# Minibinder substitutions against glycine cleavage system protein H

The target is glycine cleavage system protein H from an uncultured Ruegeria species.

Target sequence: MKYTRDGHWLRSAGEFIQVGLAPQLVQKFGEVIFVELANPDVVLKRGEDVGVVESNKAVSDIVMPLTGAITAVNEVILKHPEFVGNDPLGQGWLFEMAPQQRDELQDLITEDEYLTLVVTA

Starting binder sequence: SALEARIDAVQLEARRALREVHKRRDELPPGDVEIMLEEVVDAFKRAMAVFREYDDDEGAAPPGERRRRRAELEEAQRTLDRVARRLQ

Predicted complex (target, then binder):
């Protein structure tokens, strides 16, 4: 599993990459009540808005972790948005994607590197 | 269906209220912000619970259960009306 500095986690899901939010990030949201995500087959550049998380503590944008296409969205969180906060590594995954810029993968960091950022921030 | 439309309306209003409270957080008394956020989240959760039940039985609930669901949505709406008045 790899991470971005923005607090995404990324893992292989067959041909695609499954994307979610790190536990350390989501604990700042409190109770998540809604998540909006871009539709499948949309192509976005790294850093562009891919969605939004609405919670009792914050309304926060979700940015695209890598340039590429959204290949699937997690429809379970439409009925169970609380999974984004309560099970961020499991049922709270957000979307799957196909990366289109291979060099961006080199900027992904390990879990230990991400945890070091969170502690020293 | 009329119930689905009502669920959607309550949820949409709750989301708008949530965003409005967050947007105006620094203008409002802190105690009012906490109450409004709690009420908005509660109203949204009531509508979501009704949605899950409706989805599970595809609208085939007995009349008593349908009446209870409408009452839950009416309670959620009354809560959102209170929040709207506080925001004026």
């Amino acid at each position: 599993m790899k991470y971005t500095r923005d607090g995404h986690w990324l893992r292989s899901a067959g041909e695609f990459i499954q994307v979610g939010l790190a536990p350390q990030l989501v604990q700042k949201f409190g109770e998540v009540i809604f998540v909006e995500l871009a539709n499948p087959d949309v192509v976005l550049k790294r850093g562009e808005d891919v969605g939004v998380v609405e919670s009792n503590k914050a309304v926060s944008d979700i940015v695209m972790p890598l340039t590429g296409a959204i290949t699937a969205v997690n429809e379970v969180i439409l009925k169970h948005p609380e999974f984004v906060g309560n099970d961020p590594l499991g049922q709270g995954w957000l979307f799957e994607m196909a990366p289109q810029q291979r060099d961006e993968l080199q900027d992904l960091i390990t879990e230990d590197e991400y945890l070091t950022l969170v502690v020293t921030a | 269906s009329a119930l689905e439309a009502r669920i959607d309306a309550v949820q949409l209003e709750a989301r708008r209220a949530l965003r409005e409270v967050h947007k105006r957080r620094d203008e409002l008394p802190p105690g009012d912000v906490e109450i409004m956020l709690e009420e908005v989240v509660d109203a949204f959760k009531r509508a979501m619970a009704v949605f899950r039940e409706y989805d599970d039985d595809e609208g085939a609930a007995p009349p008593g259960e349908r009446r209870r669901r409408r009452a839950e949505l009416e309670e959620a709406q009354r809560t959102l009306d209170r929040v709207a008045r506080r925001l004026q």

All structures and binding outcomes here are computer predictions rather than measurements.

## Design 1: Leu37→Phe

Leu37→Phe, in the binder's second helix, is disfavored by the calculation relative to the starting sequence, which serves as the baseline. An aromatic ring replaces a branched aliphatic side chain, but neither version is placed reliably on the target, so no contact can account for the result.

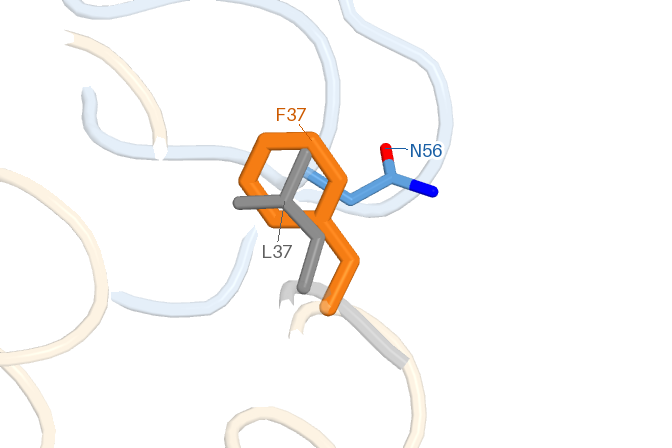
Binder Leu37→Phe near target Asn56, with the old side chain in gray, the new one in orange and target residues in blue. These views use one predicted model apiece and draw its polar contacts as dashes; the text counts only contacts that most of the models share.

## Design 2: Arg15→Lys

Arg15→Lys, in the binder's first helix, gives a predicted loss. Lysine keeps the positive charge but lacks arginine's broad, hydrogen-bonding guanidinium group. Whether that matters here is unclear, because the binding mode is uncertain both before and after.

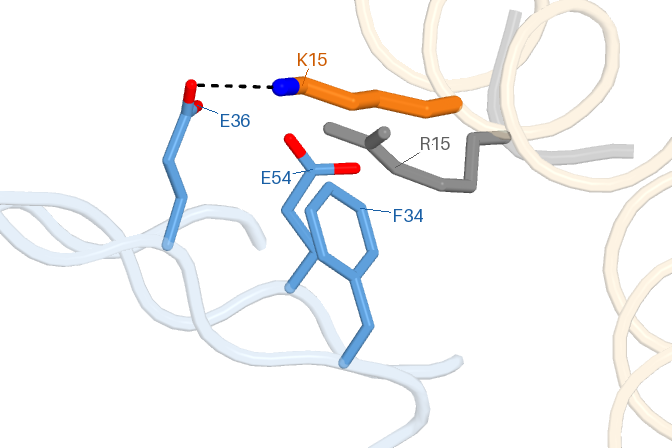
Binder Arg15→Lys with target Phe34, Glu36 and Glu54.

## Design 3: Arg15→Leu, Leu18→Gln and Phe51→Leu

Arg15→Leu and Leu18→Gln in the first helix, combined with Phe51→Leu in the second, are disfavored by the calculation. The set removes a charge, adds an amide and gives up a ring. The binder still has no settled position, and the effects cannot be separated.

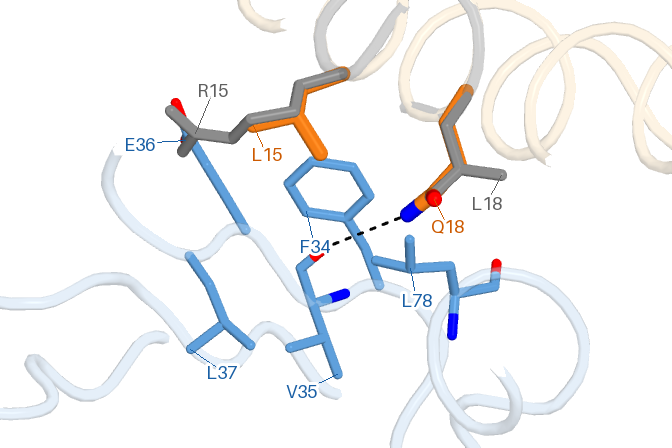
Binder Leu18→Gln and Arg15→Leu with target Phe34, Val35, Glu36, Leu37 and Leu78, the old binder overlaid on the new pose.

## Design 4: Leu18→Tyr

Leu18→Tyr comes out as a predicted loss. It puts a larger, hydroxyl-tipped aromatic group on the first helix, but yields no dependable complex from which to read a cause.

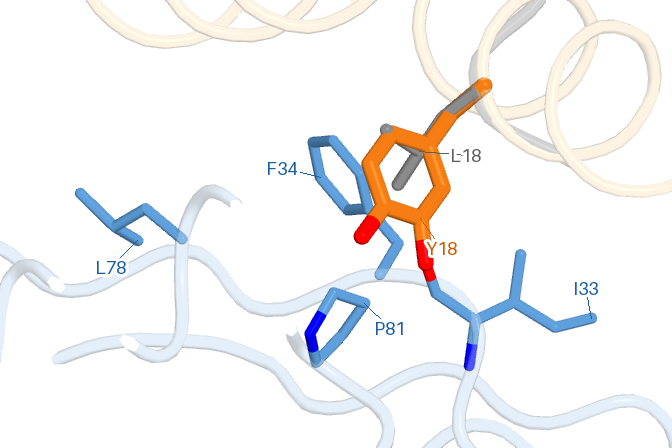
Binder Leu18→Tyr with target Ile33, Phe34, Leu78 and Pro81, the old binder superimposed on the new pose.

## Design 5: Leu18→Met, Leu37→Thr and Arg52→Asn

Together, Leu18→Met, Leu37→Thr and Arg52→Asn are disfavored, and the starting sequence remains the baseline. The first helix receives a more flexible hydrophobic residue, while the second takes on smaller polar ones and loses a positive charge. Docking stays uncertain, leaving the result unexplained.

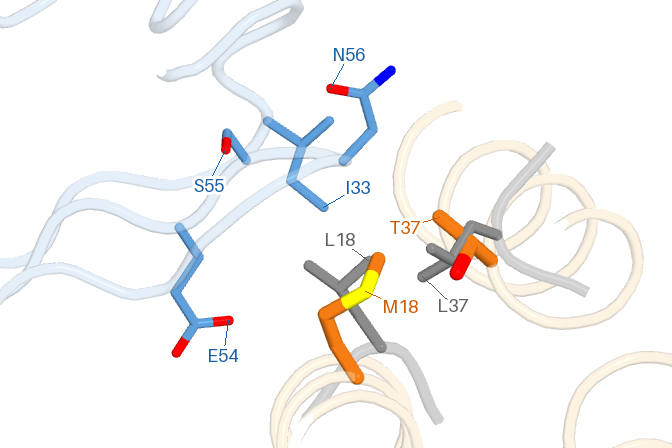
Binder Leu18→Met and Leu37→Thr with target Ile33, Glu54, Ser55 and Asn56.

## Design 6: Met48→Leu

Met48→Leu, in the second helix, is favored by the calculation and becomes the baseline. With methionine the binder has no reliable placement. It now adopts a defined one, in which Leu48 rests against Lys79 and Pro81 in a helical part of the target.

Proline's ring and the hydrocarbon stem of lysine offer a nonpolar surface. Leucine is branched and less flexible than methionine, and it plausibly fits that surface more closely.

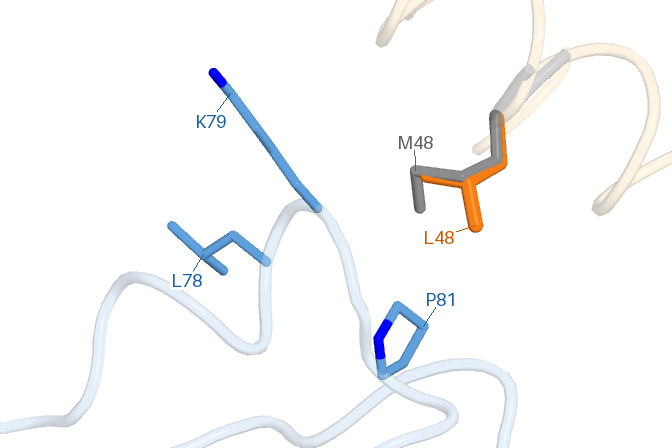
Binder Met48→Leu with target Leu78, Lys79 and Pro81.

## Design 7: His22→Leu, Phe44→Met and Phe51→Trp

His22→Leu, Phe44→Met and Phe51→Trp bring a large predicted gain, and all three join Leu48 in the baseline.

On the first helix, binder His22 hydrogen-bonds to the backbone of target Ser55 and Asn56 and lies against Lys57, Ala58 and Val59. Leucine gives up those bonds but still touches target Lys57 and Ala58. On the second helix, the flexible Met44 keeps phenylalanine's contact with target Ile33 and also reaches Phe34. The larger ring of Trp51 covers target Leu78 as well as Lys79, where phenylalanine meets only the lysine.

Elsewhere, binder Arg52 exchanges a salt bridge with target Glu82 for packing against Lys79. Binder Arg19 loses its salt bridge to target Glu36, and binder Val41 leaves target Asn56. Better nonpolar packing may outweigh the lost polar bonds, although no single substitution can take the credit.

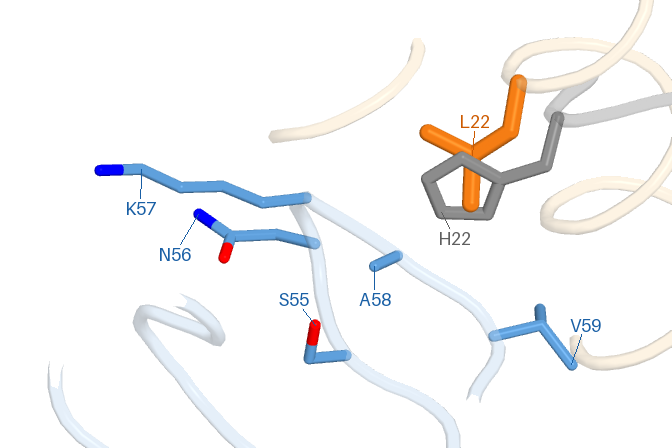
Binder His22→Leu with target Ser55, Asn56, Lys57, Ala58 and Val59.

## Design 8: Arg15→Asn

Arg15→Asn is strongly disfavored by the calculation. In the baseline, binder Arg15 lies against target Phe34 and Glu54 and forms salt bridges with Glu36 and Glu54, all on the target's strands. With asparagine, the binder no longer docks reliably. A short, neutral amide probably can neither reach across this acidic patch nor complement its charge.

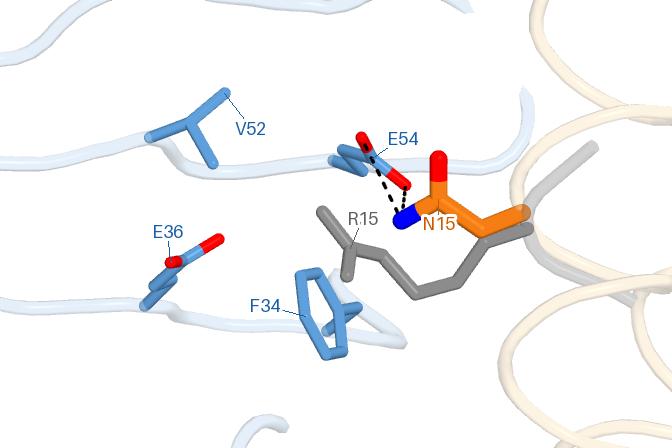
Binder Arg15→Asn with target Phe34, Glu36, Val52 and Glu54.

## Design 9: Asp55→Trp

Asp55→Trp, in the second helix, produces a large predicted loss. Binder Asp55 both touches target Lys79 and pairs with its charge. Tryptophan keeps the touch but cannot form the salt bridge, and binder Leu48 also loses contact with that lysine. Added nonpolar bulk seems a poor replacement for the charge, and may disturb the neighboring packing.

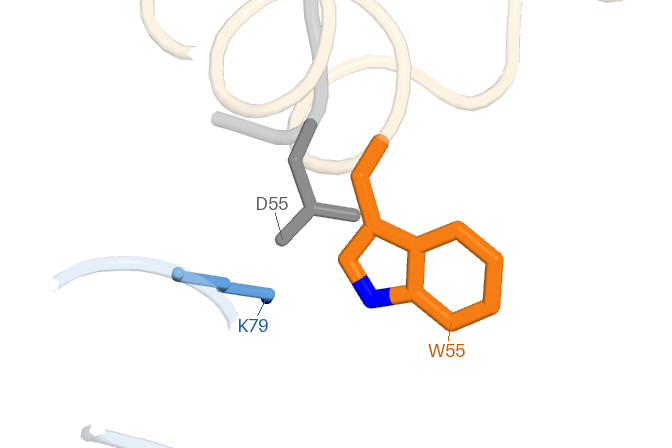
Binder Asp55→Trp with target Lys79.

## Design 10: Leu18→Asn

Leu18→Asn gives a predicted gain and is carried into the baseline. Leucine sits against target Ile33, Glu54 and Ser55. Asparagine retains the Ile33 contact and makes a hydrogen bond to the backbone of target Ser55. A small amide is a natural partner for exposed backbone on a strand, which may explain the improvement.

Other contacts adjust too: binder Val41 regains target Asn56, binder Arg15 loses its salt bridge to target Glu36, and binder Met44 leaves target Phe34. Those last contacts are apparently dispensable in this setting.

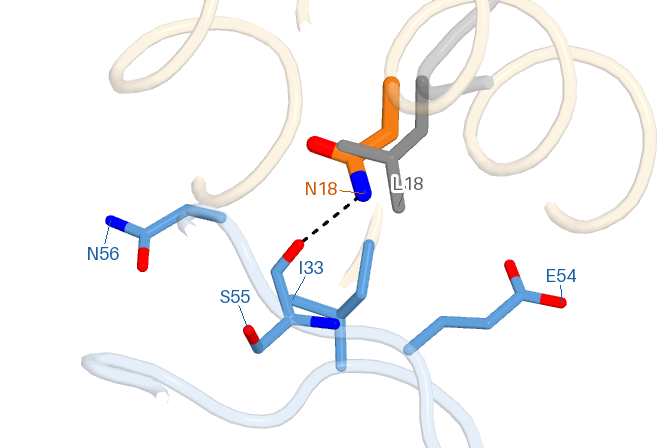
Binder Leu18→Asn with target Ile33, Glu54, Ser55 and Asn56.

## Design 11: Leu48→Ile

For Leu48→Ile, the result is a large predicted loss. Leucine nestles against target Lys79 and Pro81, whereas the isoleucine variant has no well-defined binding mode. The two residues are isomers, so shape is the likely cause: isoleucine branches closer to the backbone and is also less suited to a helix. Since methionine fares worse than leucine too, hydrophobicity alone seems insufficient here.

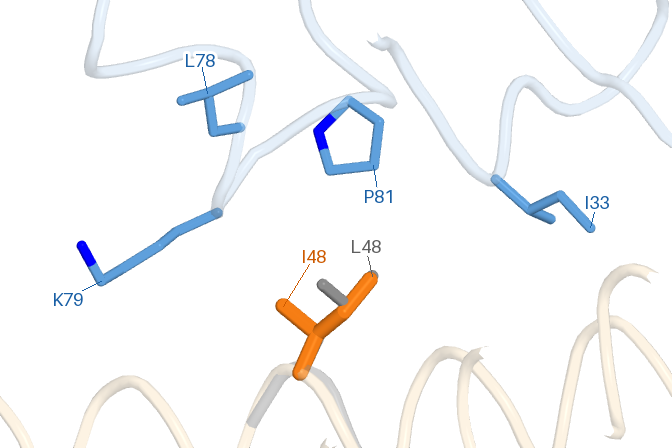
Binder Leu48→Ile with target Ile33, Leu78, Lys79 and Pro81, the variant overlaid on the earlier design's pose.

## Design 12: Pro62→Ser

Pro62→Ser leaves the prediction essentially unchanged and is not kept. The position lies in a binder loop, where neither residue makes lasting contact with the target. Any flexibility gained by removing proline has no evident effect.

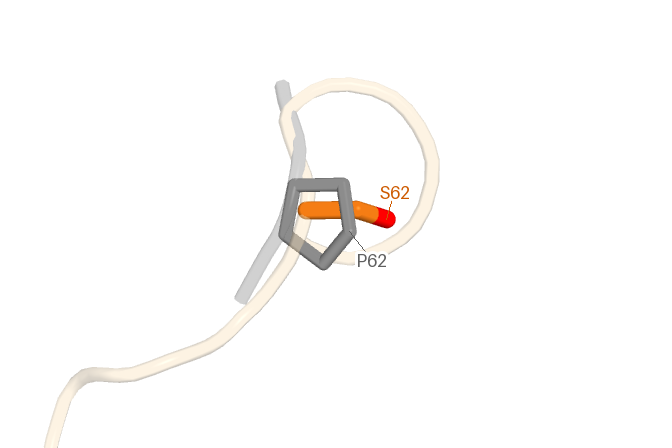
Binder Pro62→Ser, with no target residue close enough to draw.

## Design 13: Arg19→Ile

Arg19→Ile is about neutral in the calculation, so the baseline keeps arginine. From the first helix, Arg19 forms a salt bridge with target Glu54 and leans on Val59. Isoleucine only grazes both, and binder Val41 loses contact with target Ile33.

A salt bridge in a model is therefore not necessarily important. This one may be redundant because binder Arg15 also pairs with target Glu54.

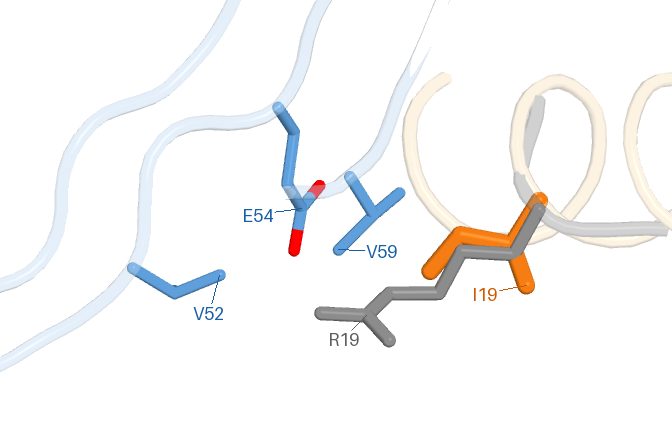
Binder Arg19→Ile with target Val52, Glu54 and Val59.

## Design 14: Asn18→Trp

Asn18→Trp is heavily disfavored by the calculation. Asparagine touches target Ile33 and bonds to the Ser55 backbone, but with tryptophan the binder cannot be placed with confidence. The indole is probably too bulky for the site and unable to reproduce the amide's geometry. Tyrosine's predicted loss in the starting sequence is consistent with that reading.

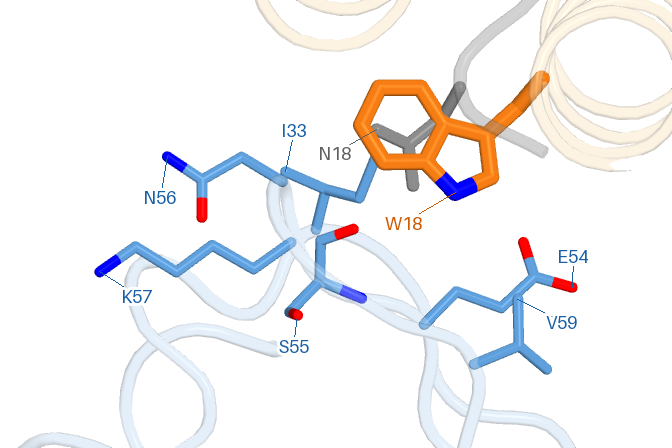
Binder Asn18→Trp with target Ile33, Glu54, Ser55, Asn56, Lys57 and Val59.

## Design 15: Asn18→Leu, Val41→Ser and Arg52→Gln

Asn18→Leu, Val41→Ser and Arg52→Gln add up to a predicted loss. Leu18 returns to packing against target Ile33, Glu54 and Ser55, without the backbone hydrogen bond. Binder Val41 touches target Glu31, Ile33 and Asn56, while serine keeps Ile33, hydrogen-bonds to Glu31 and drops Asn56. Gln52 still touches target Lys79, but lacks arginine's bond to that residue's backbone and its contact with His80.

Binder Arg15 recovers its salt bridge with target Glu36, and binder Met44 again meets target Phe34, yet these do not compensate. Reversing the favored Asn18 substitution could explain the loss by itself, so the roles of the other two remain open.

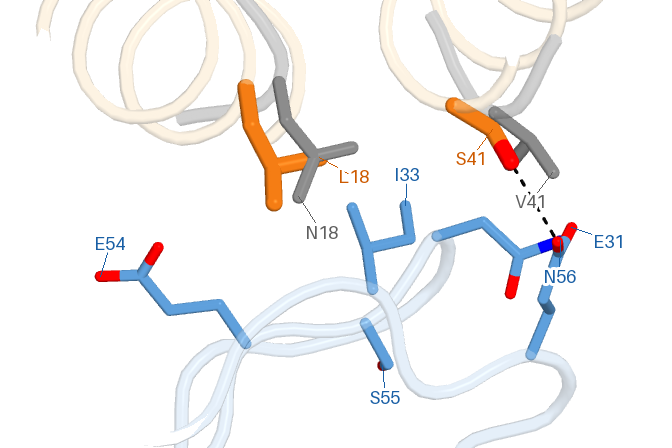
Binder Asn18→Leu and Val41→Ser with target Glu31, Ile33, Glu54, Ser55 and Asn56.

## Design 16: Lys45→Arg

Lys45→Arg, in the second helix, makes no appreciable predicted difference, and lysine stays. Both side chains form a salt bridge with Glu31 in a target loop. Arginine adds a hydrogen bond to the backbone of target Val32, which seems to contribute little, perhaps because it merely replaces a bond to water.

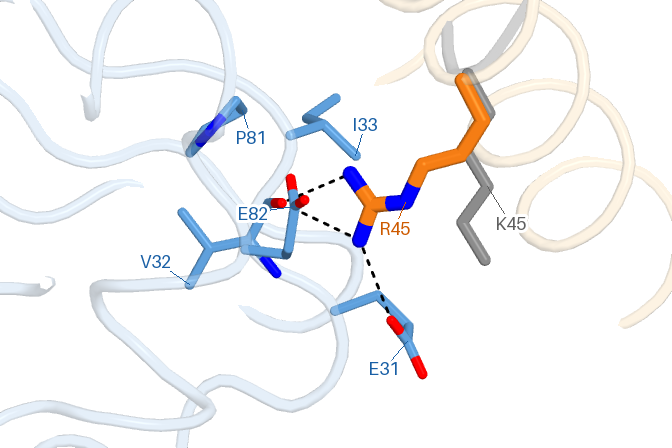
Binder Lys45→Arg with target Glu31, Val32, Ile33, Pro81 and Glu82.

## Design 17: Leu37→Tyr

Leu37→Tyr is disfavored by the calculation. Leucine only brushes target Asn56. Tyrosine makes fuller contact with it, while binder Val41 comes away from target Ile33. That same contact disappears without penalty in design 13, so the contacts do not fully explain the result. Phenylalanine is also disfavored in design 1, suggesting that a ring fits poorly at this edge of the interface.

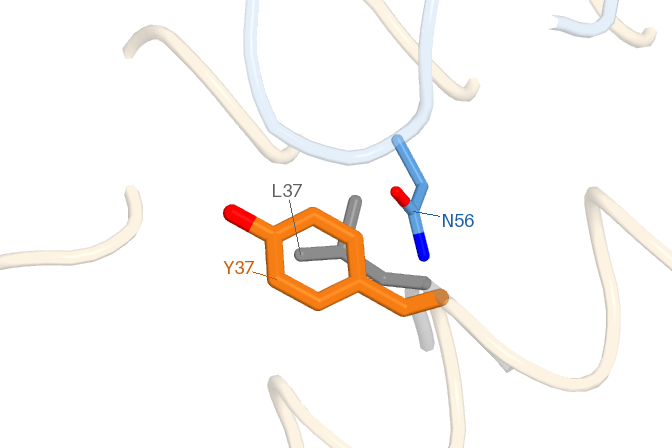
Binder Leu37→Tyr with target Asn56.

## Design 18: Arg15→Tyr, Arg25→Gln and Leu37→Phe

Combining Arg15→Tyr, Arg25→Gln and Leu37→Phe leads to a large predicted loss. In the baseline, binder Arg15 lies against target Phe34 and pairs with Glu54, whereas binder Arg25 and Leu37 only skim target Lys57 and Asn56, respectively. The variant has no trustworthy placement. Removal of Arg15 is the leading suspect, given design 8, but the other substitutions may contribute.

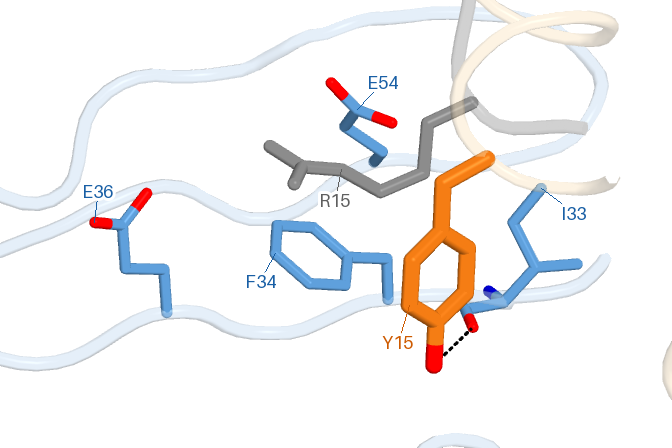
Binder Arg15→Tyr with target Ile33, Phe34, Glu36 and Glu54.

## Design 19: Arg15→Leu, Lys45→Tyr and Asp55→Lys

Arg15→Leu, Lys45→Tyr and Asp55→Lys are strongly disfavored as a set. Leu15 touches target Ile33, Phe34 and Glu54 but cannot keep arginine's salt bridge. Tyr45 bonds to the backbone of target Val32 in place of lysine's pairing with Glu31. Lys55 reverses the charge that complements target Lys79 and holds no stable contact.

The binder also shifts on the target, and its Trp51 loses target Leu78. Poorer charge matching across the interface is a plausible cause, though each substitution's share is unknown.

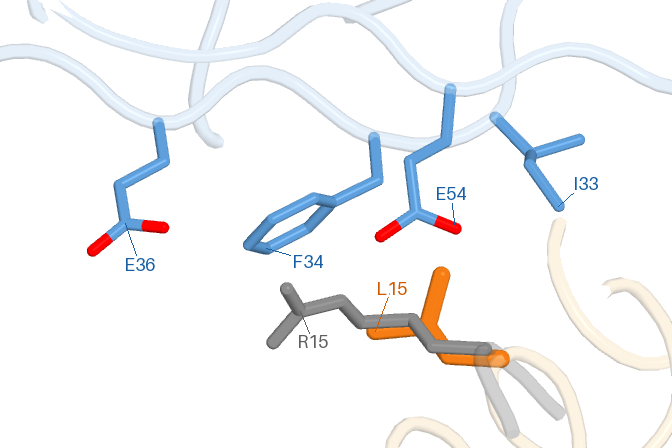
Binder Arg15→Leu with target Ile33, Phe34, Glu36 and Glu54.

## Leu18→Asn, His22→Leu, Phe44→Met, Met48→Leu and Phe51→Trp together

Design 10, which carries these five substitutions, is the best overall. It represents a large predicted gain over the start and has a confidently modelled interface.

Final binder sequence: SALEARIDAVQLEARRANREVLKRRDELPPGDVEIMLEEVVDAMKRALAVWREYDDDEGAAPPGERRRRRAELEEAQRTLDRVARRLQ

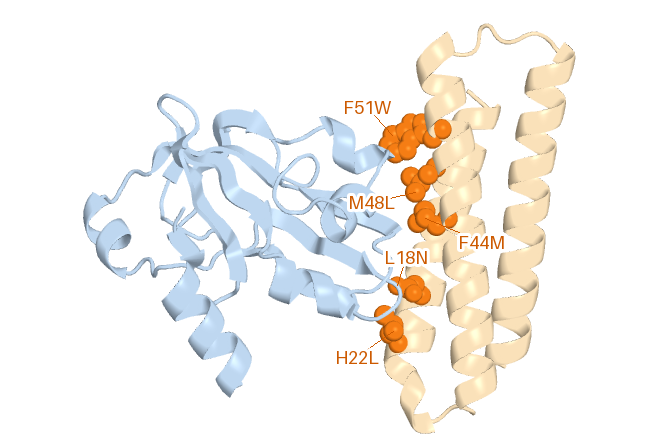
The whole final complex, with the target in pale blue, the binder in pale orange and side chains that differ from the start as orange spheres.

## What the predictions favor against this target

On the binder's first helix, the predictions favor polar side chains matched to the target's strands. Position 15 prefers arginine, which can lie against target Phe34 while pairing with Glu54, and every design that replaces it is disfavored. Position 18 prefers the small amide of asparagine, bonded to the backbone of target Ser55.

On the second helix, they favor surrounding target Lys79. Leucine at binder position 48 packs against that lysine and target Pro81, and aspartate at position 55 supplies the opposite charge. Binder Trp51 extends the nonpolar cover to target Leu78, though it is supported only as a group with Leu22 and Met44. Binder Val41 and Arg52 add contacts of untested individual value. Lysine or arginine serves at position 45 opposite target Glu31, while binder positions 19 and 62 tolerate the substitutions tried.

The predictions argue against aromatic bulk at binder positions 18, 37 and 55, against isoleucine or methionine at 48, and against giving up the charges of Arg15 and Asp55.